Client: The target is a phosphate ABC transporter substrate-binding protein from Alteromonadales.

Target sequence: MKKLLILASALYLQAAFVQAEVVVIGNTSITSTLSASEVKNLFLGKRKSLPDGTKIAVIEQAKDSPVREAFHSKFTKKTQAQLSSYWTRLVFTGKGKMPEEVSNSEEIINMISTNPGLIGYIDSSEVTDGIVVLAK

Starting nanobody, numbered sequentially along the chain: QVQLQESGGGLVQPGGSLRLSCTASESISNGHYAGWYRQISGKERELVARIYIYSRRTDYSDSVKGRFTITRDNTKNTVYLQMNSLKRGDTAVYYCNARVFEDGEFEDIWGQGTQVTVSS

The two are predicted to dock like this:
Amino acid sequence: MKKLLILASALYLQAAFVQAEVVVIGNTSITSTLSASEVKNLFLGKRKSLPDGTKIAVIEQAKDSPVREAFHSKFTKKTQAQLSSYWTRLVFTGKGKMPEEVSNSEEIINMISTNPGLIGYIDSSEVTDGIVVLAK
Amino acid sequence: QVQLQESGGGLVQPGGSLRLSCTASESISNGHYAGWYRQISGKERELVARIYIYSRRTDYSDSVKGRFTITRDNTKNTVYLQMNSLKRGDTAVYYCNARVFEDGEFEDIWGQGTQVTVSS
Repeated sequence: MKKLLILASALYLQAAFVQAEVVVIGNTSITSTLSASEVKNLFLGKRKSLPDGTKIAVIEQAKDSPVREAFHSKFTKKTQAQLSSYWTRLVFTGKGKMPEEVSNSEEIINMISTNPGLIGYIDSSEVTDGIVVLAK
Repeated sequence: QVQLQESGGGLVQPGGSLRLSCTASESISNGHYAGWYRQISGKERELVARIYIYSRRTDYSDSVKGRFTITRDNTKNTVYLQMNSLKRGDTAVYYCNARVFEDGEFEDIWGQGTQVTVSS
């Protein structure tokens, strides 16, 4: 009884350590990684190209996605409310356009694998052939 | 620029069926989704059905779910809307739409529209 409860607790703790990790992904043609600062600037619309001049657009997860919340907490340091206010100001003043929202990681992966001009993010457990991880 | 051409609209009795077609002038390999919107006279254009280019997932408005079916034929660059059990409230101009990625941006491409009239 006590040994079975300890084993169940250990399995529970192991499951608690296996949490979704967000990774920034791009097309296999991209040969360098991105710094956290570069990721932030791309996803806030402050830059529209890689350092080598490659023109890119970013893809967002849906607003209710836990992956989106995790990404912005890690890379842009904005809550969803702060992010909404940020983009509302940029769009209203004509200084930016909302990034495309794609609600399905399979679609994100397929779009990125076929288009070198796209960068997105997914749960690390969904990384597959045909894309590269640009930042963790 | 990709151009969209609708066909298949017309007059039909309540309970009848129509199949709309939308042919793109070139492959939408850099597309997010394609679909159909409609504009009922005096109202704003509204989503009817959407198909996602890569996953082939589909979305429908509640008013057409179970009656309309969107499909895609990649070999013909064509998206179809099969409309069954048509009601008088389905009378509208139906517009084909594609959300494409070109020159570093996503943009909407629209057809000219096709009239569907449900009347006895």

Consultant: Every structure and binding effect discussed here is inferred by computation, and none is measured.

Client: What does the first step, F106Y in the nanobody's CDR3, do?

Consultant: It is predicted to be very harmful, so the starting design remains the reference, our running best. F106 rests against target E100, M111 and L118, whereas the tyrosine variant finds no reliable binding position. The added hydroxyl may fit poorly in this largely nonpolar spot.

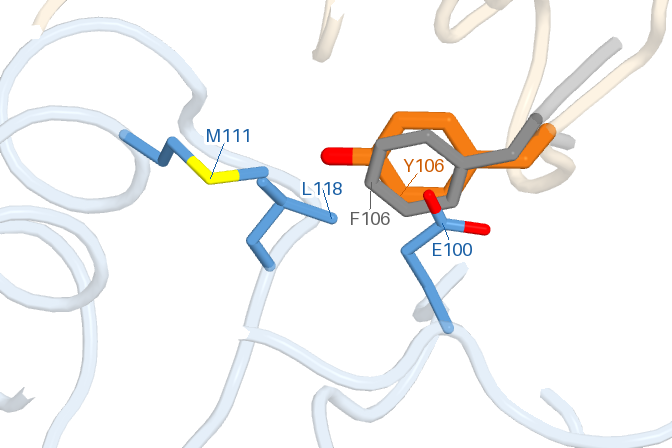
F106Y beside target E100, M111 and L118, with the old side chain gray, the new one orange and target residues blue. In every panel, a dashed line is a polar contact in that particular model; the description keeps to bonds found in a majority of the models.

Client: What about R99E, also in CDR3?

Consultant: Predicted affinity is far lower, and the reference stands. R99 forms a salt bridge with target E100. Glutamate would turn that attraction into repulsion, which probably explains why no convincing complex emerges.

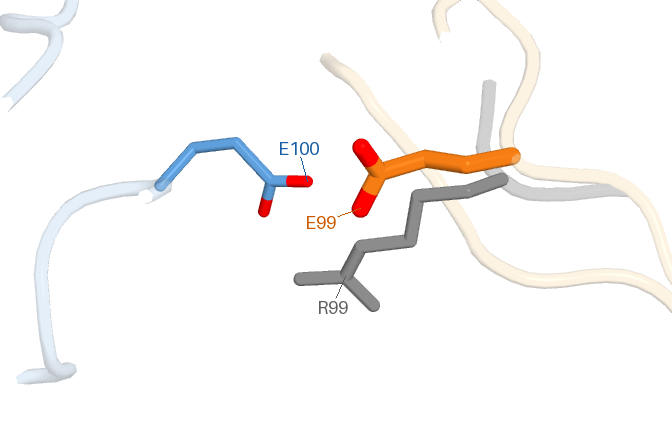
R99E near target E100, with the variant laid onto the earlier design's pose.

Client: Suppose R57E in CDR2 comes with G104V and F106L in CDR3?

Consultant: The trio badly underperforms in silico and is dropped. In the reference, R57 hydrogen-bonds to target S103 and pairs with target E107, while G104 only grazes the target. The variant has no dependable placement. Reversing a charge or losing the F106 ring could each hurt, but this step cannot separate the swaps.

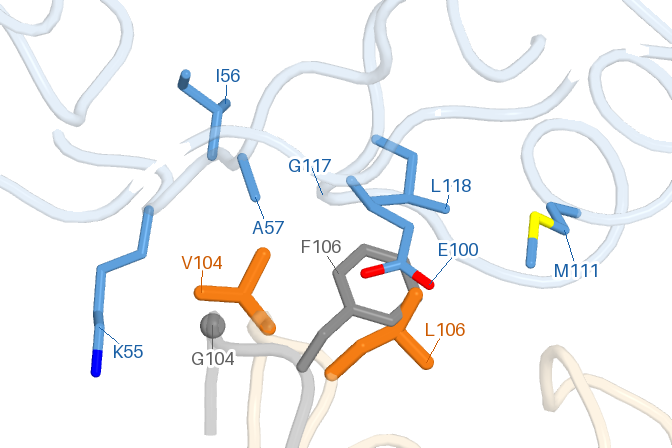
G104V and F106L with target K55, I56, A57, E100, M111, G117 and L118.

Client: How does S55Y in CDR2 fare?

Consultant: It is predicted to be harmless but no improvement, so serine stays. S55 hydrogen-bonds to target E107. Tyrosine spreads across target S103, N104, E106 and E107, bonding to N104 instead. Other contacts shift too, and binder R57 loses its salt bridge, so the gains and losses may cancel.

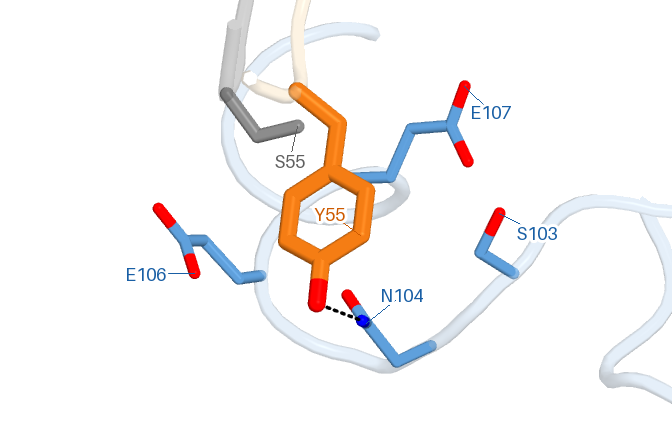
S55Y alongside target S103, N104, E106 and E107.

Client: And Y33E in CDR1?

Consultant: That variant is predicted to bind much more weakly and is set aside. Y33 only brushes target E100, but glutamate puts a negative charge close to that acid, and the likely cost is repulsion. Binder H32 also loses touch with target V102, and the R57 salt bridge goes. Even a peripheral position can matter once it carries a charge.

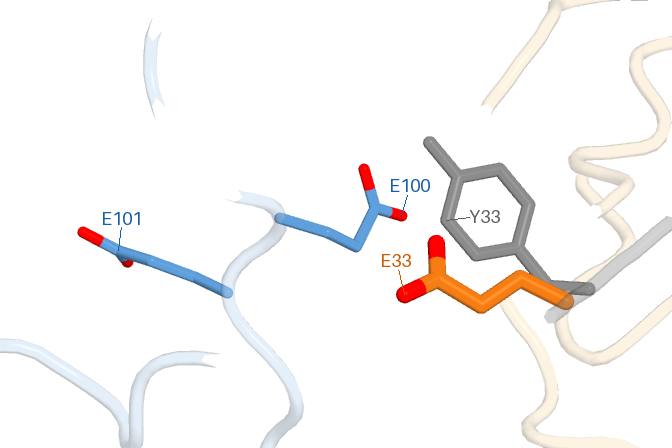
Y33E next to target E100 and E101.

Client: What happens with Y54V in CDR2?

Consultant: Predicted affinity is about the same, and the reference keeps tyrosine. Y54 lies against target N110 and M111 and hydrogen-bonds to T114. Valine retains the packing without that bond, while binder D103 gains a salt bridge to target K55. A small nonpolar side chain seems sufficient here.

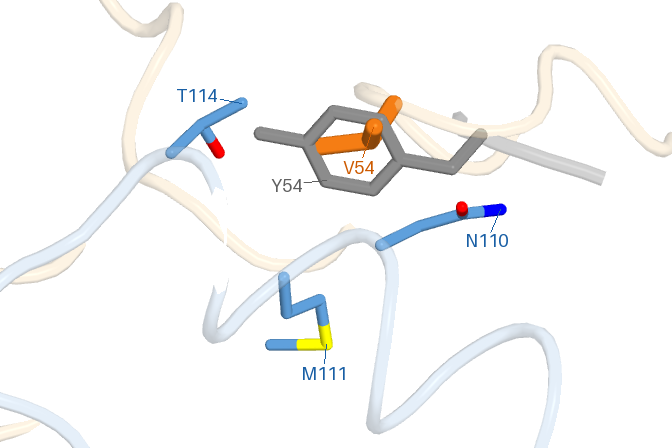
Y54V against target N110, M111 and T114.

Client: What does H32L do in CDR1?

Consultant: It underperforms in silico, so histidine stays. H32 hydrogen-bonds to target E100 and also nestles against V102 and M111. Leucine cannot form that bond and touches only E100, and several CDR2 contacts with target E107 disappear. Histidine probably suits this mixed surface because its ring offers both a polar edge and a flat packing face.

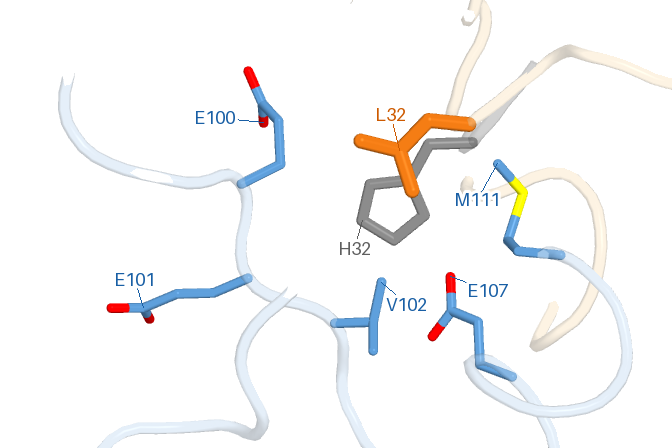
H32L among target E100, E101, V102, E107 and M111.

Client: How about R57S by itself?

Consultant: The variant is predicted to bind about as tightly as the reference, which is retained. Serine gives up the arginine's links to target S103 and E107 and makes no lasting contact. However, the backbones of binder Y54 and S55 now hydrogen-bond to E107, perhaps compensating. That salt bridge appears dispensable.

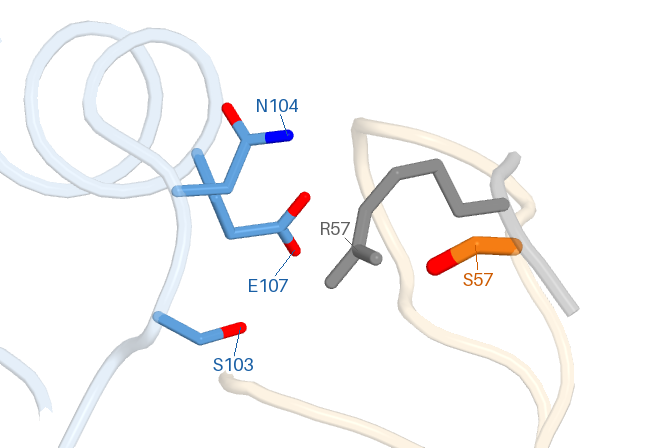
R57S near target S103, N104 and E107.

Client: And R57H together with R99A and D103Y?

Consultant: The combination is predicted to be severely harmful and is not kept. It removes the arginines that pair with target E107 and E100, and alters D103, whose backbone bonds to target K55. No trustworthy binding position remains. Given the earlier single swaps, I suspect R99A most, though nothing here isolates it.

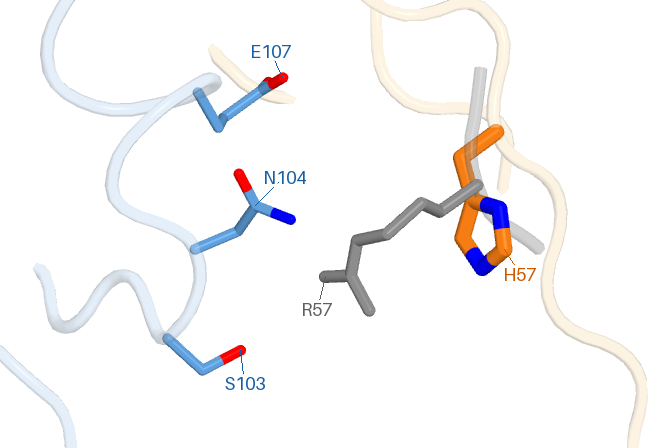
R57H with target S103, N104 and E107.

Client: What is the effect of G104F in CDR3?

Consultant: This design is predicted to bind more tightly and becomes the reference. Glycine, having no side chain, hardly reaches target K55 and A57. Phenylalanine settles against target K55, I56 and G117, and binder F106 picks up target I59. The ring probably helps by covering surface that was going unused.

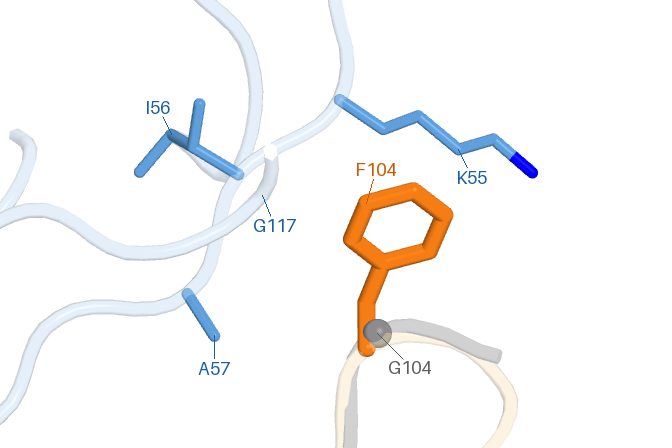
G104F beside target K55, I56, A57 and G117.

Client: With F104 in place, what does Y52A in CDR2 do?

Consultant: Predicted affinity is higher, so alanine joins the reference. Y52 leans on target E107, which alanine scarcely touches, and nothing new forms elsewhere. The contacts don't explain the gain. Relief of crowding around that glutamate is only a guess.

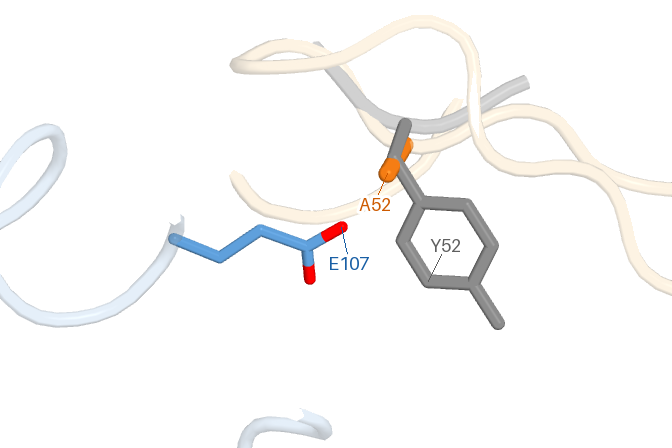
Y52A next to target E107.

Client: What if G31A in CDR1, A52G and F104S come together?

Consultant: That design is predicted to bind more weakly, and the reference holds. Binder positions 31 and 52 lose their faint contacts with target M111 and E107, respectively. S104 still touches target K55 and I56 and bonds to the K55 backbone, but misses G117. Binder S55 and R57 also lose their polar links to E107. Removing the ring may contribute, though the blame cannot be assigned to one swap.

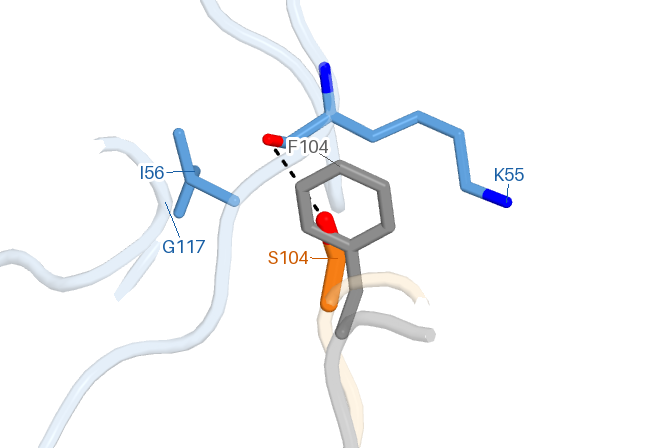
F104S with target K55, I56 and G117.

Client: How do I53S and Y54H in CDR2 fare with F101Y in CDR3?

Consultant: Together they outperform the reference in silico, and all three carry forward. Position 53 makes no stable contact either way. H54 keeps the tyrosine's hold on target N110 and M111, trading T114 and N115 for E107. Y101 stays against target N115 and L118, gives up packing on A57 and G117, and hydrogen-bonds to the P116 backbone. Binder N30 also gains hydrogen bonds to N115. These polar links may help, but the credit belongs to the set.

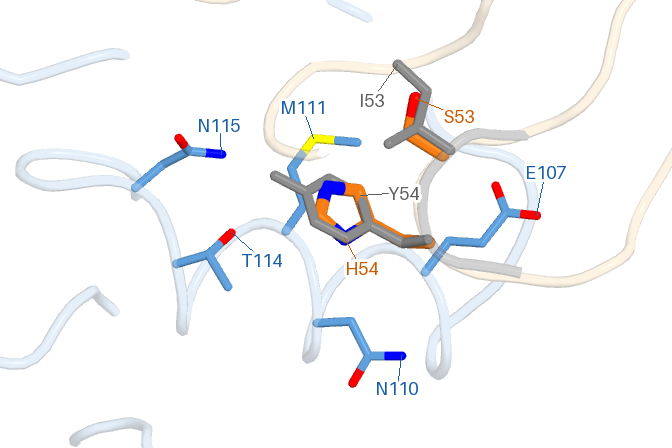
Y54H and I53S near target E107, N110, M111, T114 and N115.

Client: From there, what about H54K?

Consultant: It is predicted to be harmful, so H54 remains. Lysine touches target N110 and T114 but leaves E107 and M111, and the backbone bond to N110 is lost. Despite its charge, it makes no salt bridge. Tyrosine, valine and histidine all reach M111, which suggests that this packing matters.

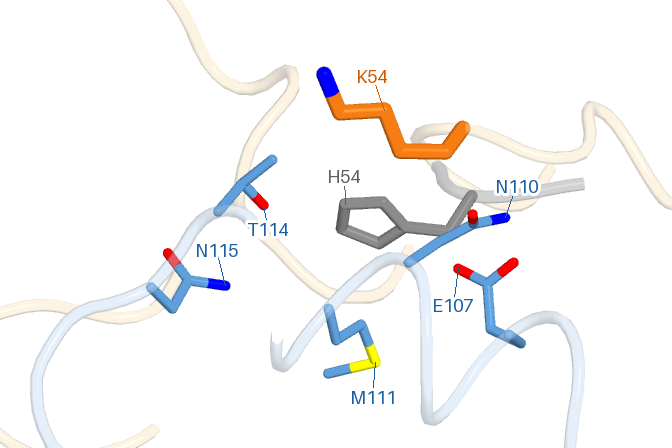
H54K among target E107, N110, M111, T114 and N115.

Client: What does F106N do?

Consultant: Predicted affinity falls sharply, and the reference is unchanged. F106 now sits against target I59, E100, M111 and L118, with its backbone bonded to K97. With asparagine, the nanobody has no credible placement. Both this small amide and the earlier tyrosine bring in a polar group, so the site seems to favor a purely nonpolar ring.

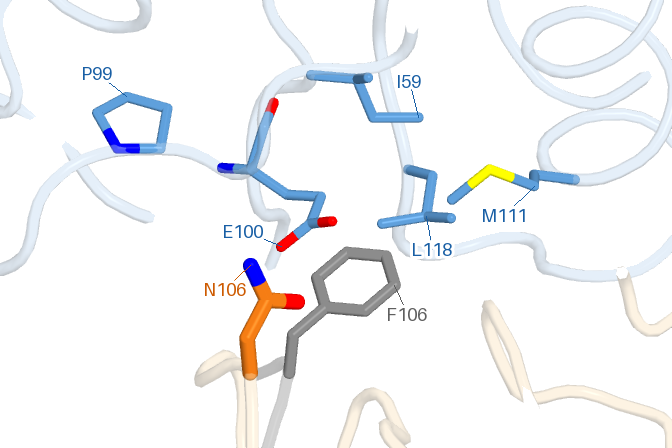
F106N with target I59, P99, E100, M111 and L118.

Client: And R99Y?

Consultant: It underperforms by a wide margin in silico, so arginine stays. Tyrosine still touches target E100 and hydrogen-bonds to it, but cannot form a salt bridge, and some CDR1 and CDR2 contacts fade. The positive charge appears to be worth having even with target K97 close by, which also fits the R99E result.

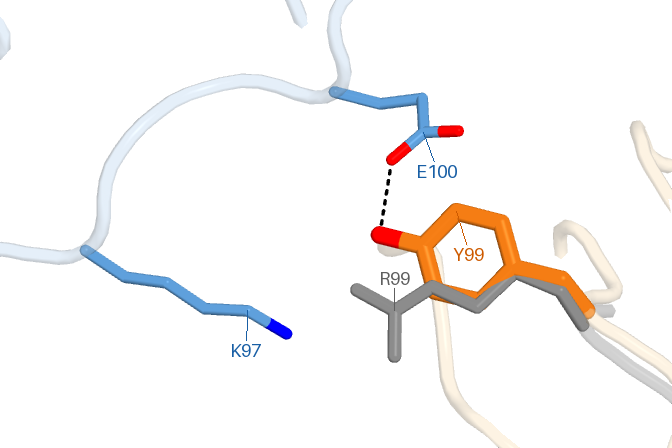
R99Y beside target K97 and E100.

Client: How does Y101R turn out?

Consultant: The variant is predicted to bind far more weakly and is not adopted. Arginine keeps the bond to the target's P116 backbone and adds one to N115, but loses L118, which both phenylalanine and tyrosine touch. Binder N30, H54 and S55 lose contacts as well. Hydrogen bonds apparently cannot replace a ring against that leucine.

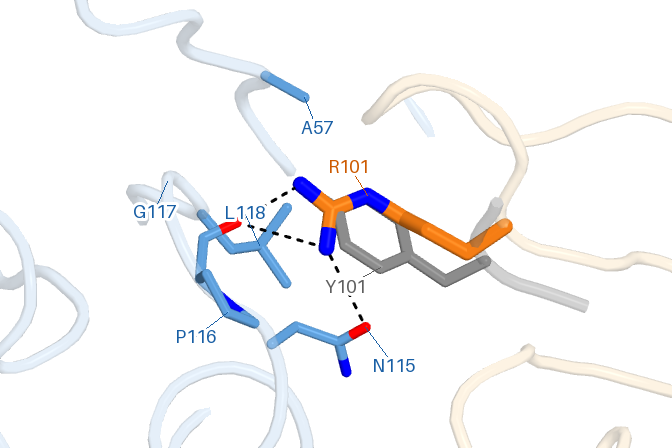
Y101R near target A57, N115, P116, G117 and L118.

Client: Which design is best overall?

Consultant: The one combining Y52A, I53S, Y54H, F101Y and G104F. It is predicted to bind much more tightly than the start, and its interface is modelled with confidence.

Its sequence is: QVQLQESGGGLVQPGGSLRLSCTASESISNGHYAGWYRQISGKERELVARIASHSRRTDYSDSVKGRFTITRDNTKNTVYLQMNSLKRGDTAVYYCNARVYEDFEFEDIWGQGTQVTVSS

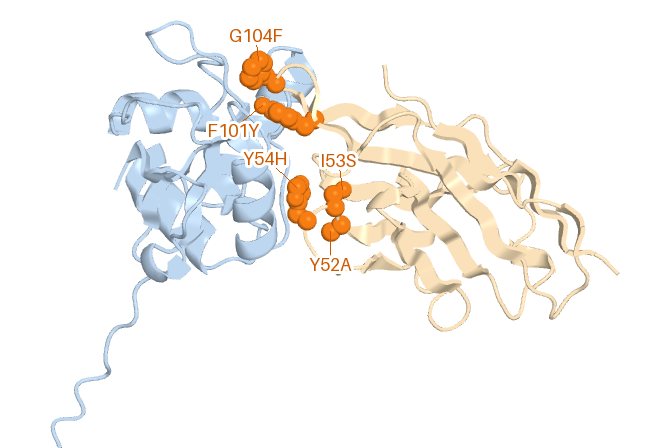
The whole final complex, with the target pale blue, the binder pale orange and side chains that differ from the start as orange spheres.

Client: So what does this target want from a binder?

Consultant: The predictions favor aromatic packing from CDR3: phenylalanine at binder position 106 against target I59, M111 and L118, phenylalanine at 104 over target K55, I56 and G117, and a ring at 101 against target L118. Target E100 is best served by arginine at binder position 99 and histidine at 32.

CDR2 is more forgiving. The predictions favor alanine over tyrosine at 52 and a side chain at 54 that reaches target M111, while tyrosine at 55 and serine at 57 are each tolerated.

They argue against acidic residues at binder positions 33 and 99, losing the positive charge at 99, polar groups at 106, leucine at 32, lysine at 54 and arginine at 101.